Nanobody mutations at a helical site on a Sphingomonas putative quinol monooxygenase

A phenylalanine stands out at this site on a putative quinol monooxygenase from Sphingomonas, offering an aromatic ring among short helices and proline-bearing loops. The binder is a nanobody. All structures here are computed, and each verdict on binding is a prediction from a modelled interface, not a measurement.

Target sequence: MIVITGSVTARAGSIEALRAEGLAHSMRSRAEDGCLSHRCYVDAEAPARLFFYEEWRDMAAVEAHFAHPDTPKVMAAIRNYAVASDGPTLLDATPVIR

Starting nanobody: QVQLQESGGGLVQAGGSLRLSCAASGSNLRFYWEGWYRQAPGKLRELVAAINNGGILIYADSVKGRFTISRDNAKNTVYLQMNSLKAEDTAVYYCNALGIPDGRLREYWGQGTQVTVSS

Backbone model:
Amino acid sequence: MIVITGSVTARAGSIEALRAEGLAHSMRSRAEDGCLSHRCYVDAEAPARLFFYEEWRDMAAVEAHFAHPDTPKVMAAIRNYAVASDGPTLLDATPVIR
Amino acid sequence: QVQLQESGGGLVQAGGSLRLSCAASGSNLRFYWEGWYRQAPGKLRELVAAINNGGILIYADSVKGRFTISRDNAKNTVYLQMNSLKAEDTAVYYCNALGIPDGRLREYWGQGTQVTVSS
């Protein structure tokens, strides 16, 4: 299982636009083959920051996700609405004892 | 690391043509997306055209039928053929690439090349 984490921090005046793009991105991504989960969260200590947590079946699913036609559009939205971003970071993950 | 170098910009009359080139150099030149963006003064940088590693193409509506993106894998070079140029195409054109060289998604940019379309 591949875990992807990342965050984006909105420009002043762009918080609602960034949240809307983050929600739409998560909703579209959950329909992709091999997406196990994809959600975005507002940081409780930093309301302008969105955190993304994603679970993917394997690296082939992740590579298809990065090659998806919506990827350039998402990157453009981040450039327009965010002042900072961290990640995305990929982790090879196995559930502990199950 | 990855470096992107644009070439082929310049001054051209309306209705004319230009071909932009973006040569990639460095290590780990595996990209999911490569493309061209442009920025006119006072405007946001916008997607012009992109190609993914599977050959899927994306064009902005404003350039469909006039611009063609292509890739030469042997040369690690992406081209933008721009035909029927209009004054509205005047901008700095940036090459862009998206890859994952180290477990992190990385975006790479060239320095930009000026395209100026005169009437």

Numbering runs sequentially along each chain, not by an antibody scheme. The phenylalanine is target F66, and the site runs from M59 to Y81, with further loop contacts around P88. Each candidate mutates the baseline, meaning the best nanobody so far.

The first candidate carries L98F and G103A, both in CDR3. L98 only grazes target T71 and M75, while G103 makes a backbone hydrogen bond with target L90. Predicted binding is improved, and this becomes the baseline. F98 packs against T71 and M75, and A103 keeps the bond. The larger ring probably fills space that leucine leaves open, though the two mutations are not tested separately.

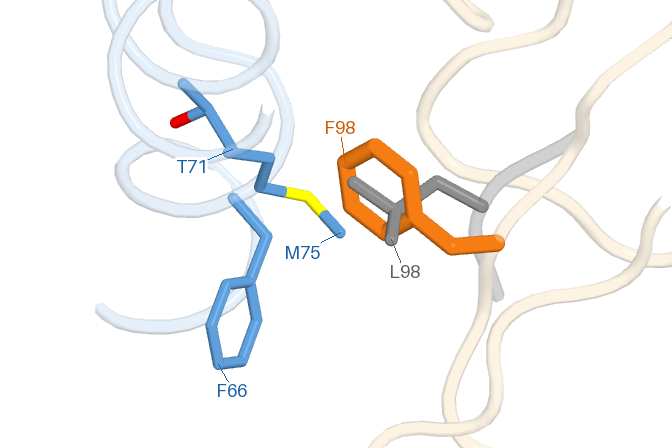
L98F beside target F66, T71 and M75, with the old side chain gray, the new one orange and target residues blue. Throughout, dashed lines are the polar contacts of just the one model drawn; the text follows the consensus of the predictions, so the two can differ.

F98I and R104K replace that ring and a CDR3 arginine that forms a salt bridge with target D86. Predicted binding is essentially unchanged, so the baseline stays. I98 lies against target T71, P72 and M75, whereas K104 only brushes D86 and P88. Another hydrophobic side chain can apparently serve at 98, and the salt bridge seems dispensable.

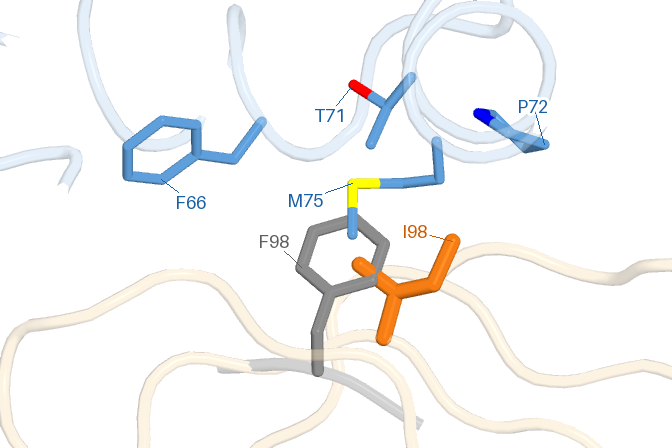
F98I with target F66, T71, P72 and M75.

Next come W33I in CDR1 and N53Y in CDR2. W33 hydrogen-bonds to the backbone of target F66, A67 and H68 and covers A67, H68, P69 and P72; N53 hardly reaches A67. The calculation disfavors this candidate. I33 retains some packing and Y53 rests on A67, but the hydrogen bonds from 33 vanish, as do CDR3 contacts with target L90. Losing the indole is the likely cost, since isoleucine has neither its breadth nor its NH donor.

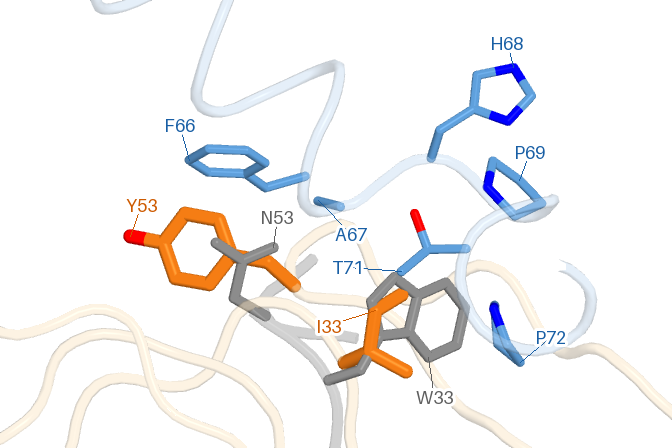
W33I and N53Y with the target stretch from F66 to P72.

F98Q is paired with L105F in CDR3. F98 sits on target T71 and M75, and L105 packs against F66 and P88, with a backbone hydrogen bond to the latter. The modelled interface deteriorates, and the pair is dropped. F105 keeps those contacts and adds M75, but Q98 makes only glancing contact. A polar amide is probably a poor match for this largely nonpolar patch.

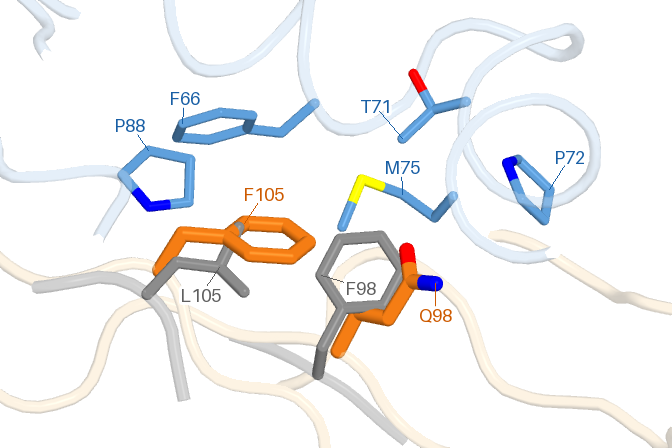
L105F and F98Q with target F66, T71, P72, M75 and P88.

Y32F and F98Y remove a hydroxyl in CDR1 and add one in CDR3. Y32 lies on target E63 and F66, and F98 on T71 and M75. This candidate comes out behind in the prediction and is set aside. F32 adds contact with target A67, while Y98 holds M75 but loses T71. That lost packing may be responsible, although the pair alone cannot settle it.

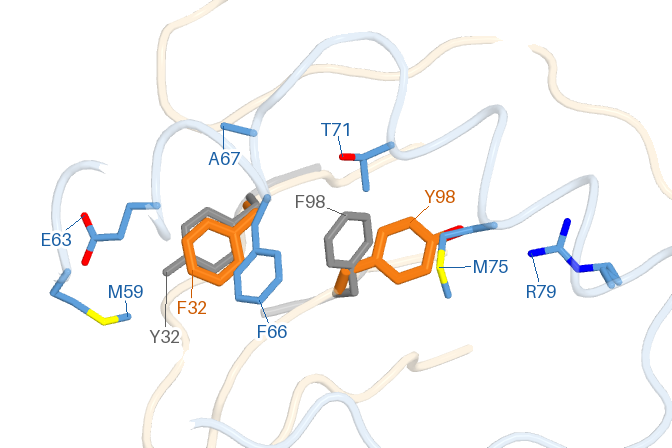
Y32F and F98Y among target E63, F66, A67, T71 and M75.

Y32F is then combined with E107T. Y32 again starts on target E63 and F66; E107, in CDR3, packs against M75 and forms a salt bridge with R79. The calculation favors this candidate, making it the new baseline. F32 extends to A67, and T107 keeps M75 without the salt bridge. Framework residues Y37 and L44 gain target P72 and Y81, while CDR3 loses its backbone bonds to P88 and L90. The nanobody seems to settle differently, trading polar contacts for packing, and neither mutation can claim the gain alone.

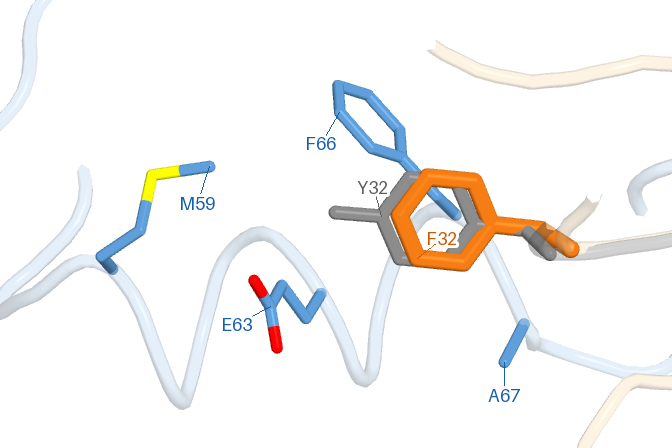
Y32F with target M59, E63, F66 and A67.

F98L and T107P alter two neighbors of target M75: F98, which now also touches F66 and T71, and T107. The prediction shows no real change, and the baseline stands. L98 keeps only M75, and P107 barely reaches it. Nanobody N96 moves onto M75, which may compensate. The result cautions against crediting the earlier gain entirely to the ring at 98.

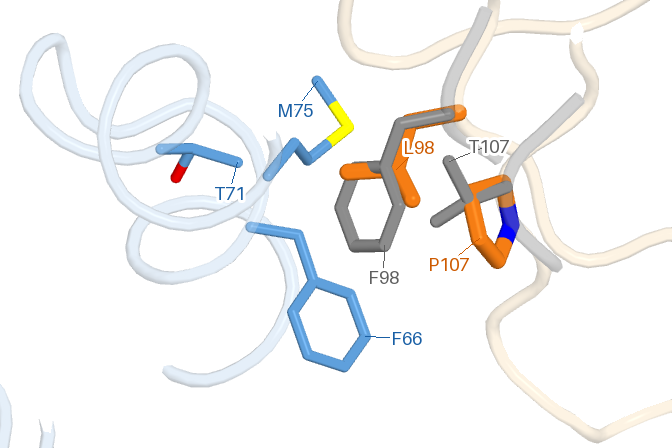
F98L and T107P with target F66, T71 and M75.

F32T and I58V shrink two side chains. F32 spans target E63, F66 and A67, and I58 in CDR2 rests on P69. The candidate comes out level in the prediction and is not adopted. T32 gives up E63 but keeps F66 and A67, and V58 still meets P69. Smaller residues evidently can supply enough of this packing.

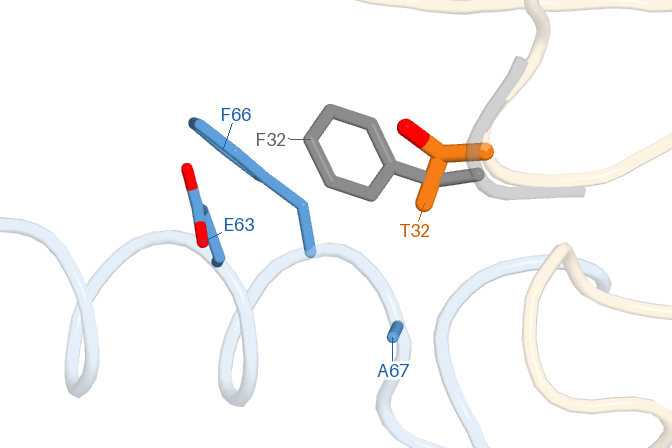
F32T beside target E63, F66 and A67.

R30Y and T107D replace a CDR1 arginine that is salt-bridged to target E63 and the threonine on M75. Predicted binding is reduced, so neither is kept. Y30 and D107 barely touch those partners, and nanobody Y37 loses its packing on target P72. Either the missing salt bridge or a short carboxylate beside methionine could account for the decline.

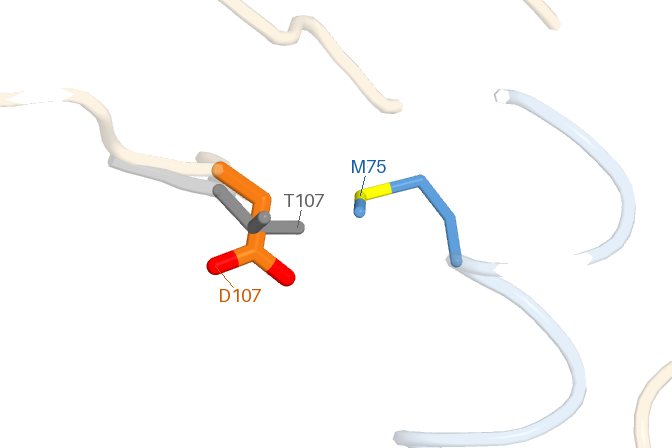
T107D next to target M75.

R30K and N52G affect the same salt bridge and the hydrogen bond from N52, in CDR2, to the backbone of target A67. The modelled interface rates about the same, leaving the baseline in place. Neither K30 nor G52 makes steady contact with the target. Both polar interactions therefore look optional, perhaps because water competes for them.

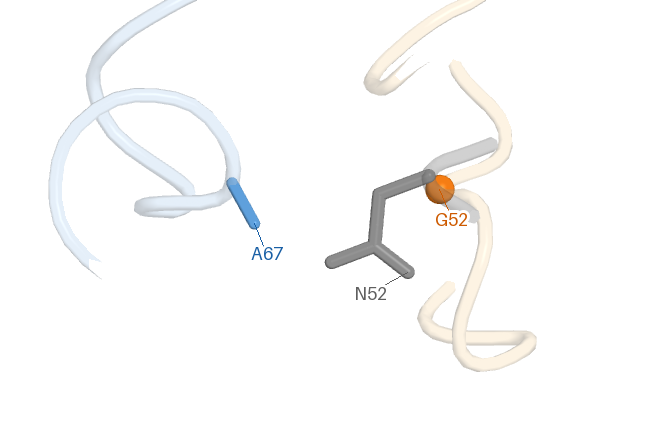
N52G next to target A67.

F32I and F98Q remove two rings flanking target F66, the first also touching E63 and A67, the second T71 and M75. The result is expected to be a weaker binder and is not retained. I32 keeps F66 and A67, Q98 keeps only M75, and nanobody W33 loses its bond to A67. CDR3 regains polar contacts with target D86, P88 and L90, apparently to little benefit. Since threonine at 32 was tolerated with similar contacts, glutamine at 98 is the likelier liability.

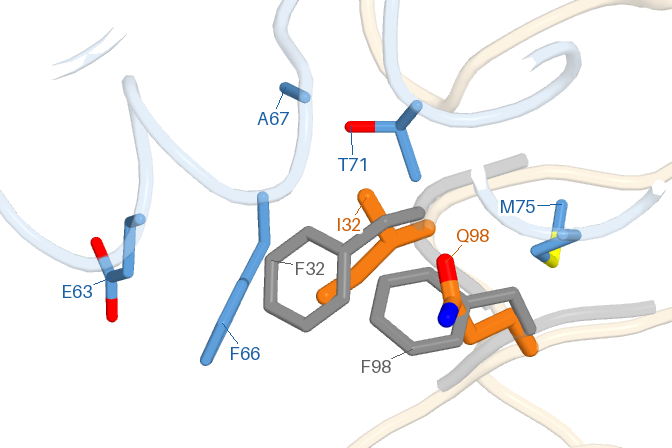
F32I and F98Q with target E63, F66, A67, T71 and M75.

F32P and F98L change the same rings, which together cover target E63, F66, A67, T71 and M75. The calculation strongly disfavors the combination, and the baseline holds. P32 touches only F66 and L98 only M75, although CDR3 recovers its backbone bonds to P88 and L90. Leucine was tolerated earlier, so proline may be distorting CDR1, or thinning both contacts at once may be too costly.

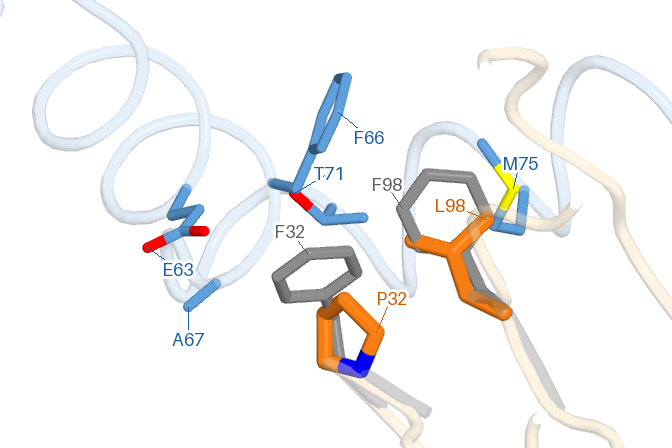
F98L and F32P with target E63, F66, A67, T71 and M75.

R30K returns with T107D, replacing the partners of target E63 and M75, respectively. The modelled interface worsens, and the candidate is dropped. K30 has no steady contact, and D107 only skims M75. Because R30K was tolerated alongside N52G, suspicion falls on aspartate. Weak contact alone does not explain it, as proline at 107 also barely touched M75; a charge held near this nonpolar surface may be the problem.

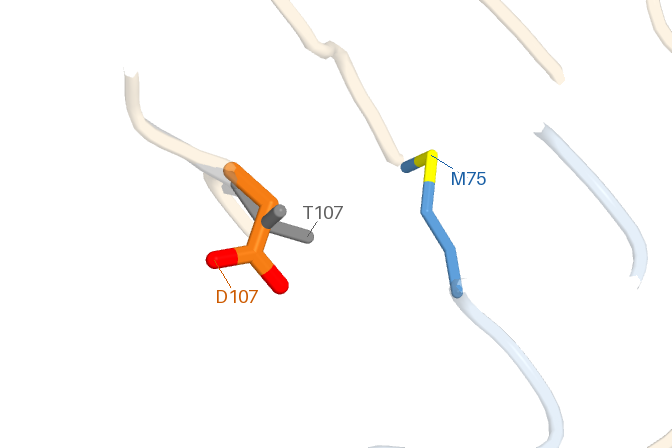
T107D beside target M75.

F32P is tried with L57A. F32 covers target E63, F66 and A67, while L57 in CDR2 has no steady target contact. This candidate falls behind in the prediction and is not kept. P32 retains F66 and A67, and A57 stays clear of the target. Framework contacts with target P72 and Y81 disappear, despite gains elsewhere. As threonine was tolerated with the same partners at 32, proline's backbone constraint is a more plausible cause than its size.

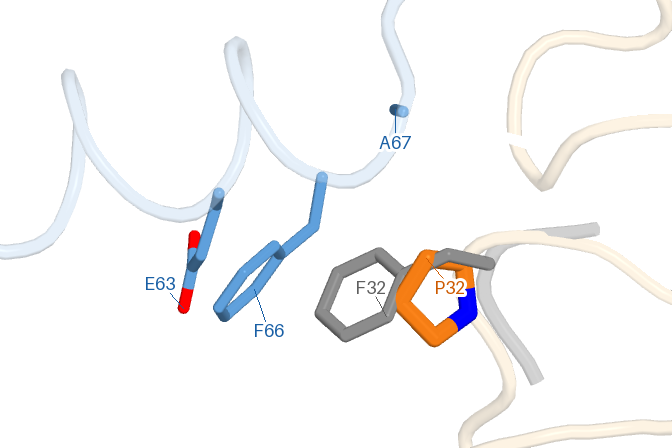
F32P with target E63, F66 and A67.

I58Q and F98Y add polar groups where I58 meets target P69 and F98 meets F66, T71 and M75. Predicted binding is about unchanged, and the baseline remains. Both new residues keep those partners, though nanobody W33 loses its bond to F66. Tyrosine holds T71 here, unlike in its earlier pairing, so its suitability may depend on how the ring is seated.

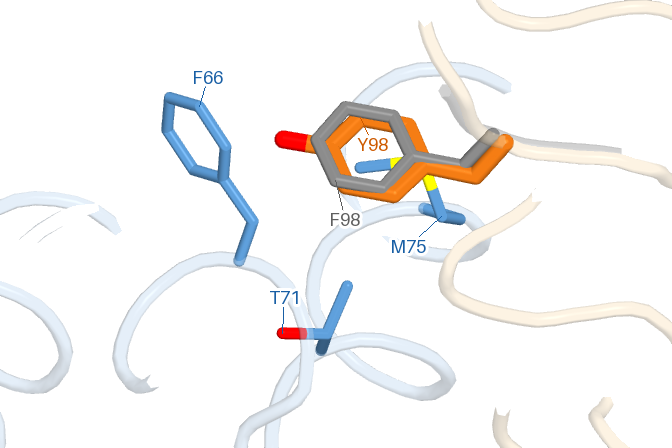
F98Y with target F66, T71 and M75.

N52T and F98I replace the asparagine bonded to the backbone of target A67 and the ring on F66, T71 and M75. Predicted binding is sharply reduced, and the candidate is discarded. The model cannot place this nanobody reliably, so no contacts explain the result. Glycine at 52 and isoleucine at 98 were each tolerated in other candidates, leaving branched threonine, the combination or the changed baseline as possible causes.

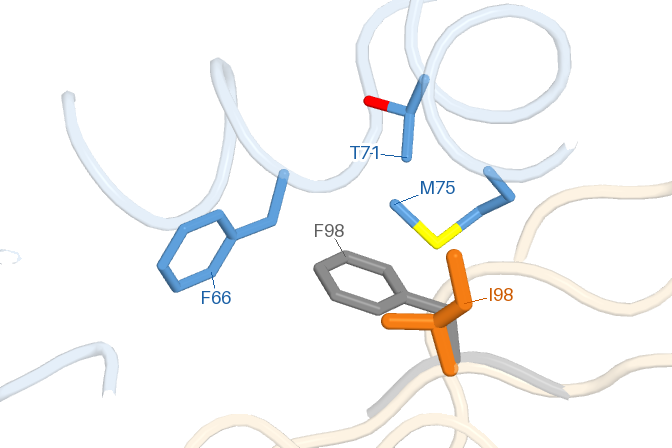
F98I with target F66, T71 and M75, the variant laid onto the baseline's pose.

The best design overall carries Y32F, L98F, G103A and E107T. It has a confidently modelled interface and is predicted to bind far better than the starting nanobody.

Final nanobody: QVQLQESGGGLVQAGGSLRLSCAASGSNLRFFWEGWYRQAPGKLRELVAAINNGGILIYADSVKGRFTISRDNAKNTVYLQMNSLKAEDTAVYYCNAFGIPDARLRTYWGQGTQVTVSS

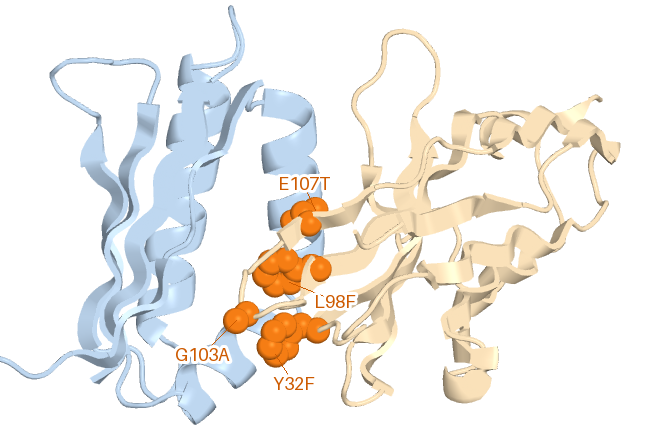
The final complex, with the target pale blue, the nanobody pale orange and side chains that differ from the start as orange spheres.

The predictions favor broad, mostly nonpolar coverage of target F66, A67, P69, T71, P72 and M75. Nanobody position 33 is best left as tryptophan, which both packs and hydrogen-bonds to the backbone from F66 to H68. Phenylalanine suits 32 and 98, though threonine at 32 and other hydrophobic residues at 98 are tolerated in some pairings. Position 107 does well with a small, uncharged side chain by M75. I100 and L105 complete the cover over F66, and framework Y37, L44 and W109 extend it across P72 to Y81, while position 58 accepts some variety.

Salt bridges to target E63, R79 and D86 appear optional, as do backbone bonds to P88 and L90. With the caveat that every mutation was tried in a pair, the predictions argue against proline at 32, isoleucine at 33, glutamine at 98, aspartate at 107, and threonine at 52 combined with isoleucine at 98.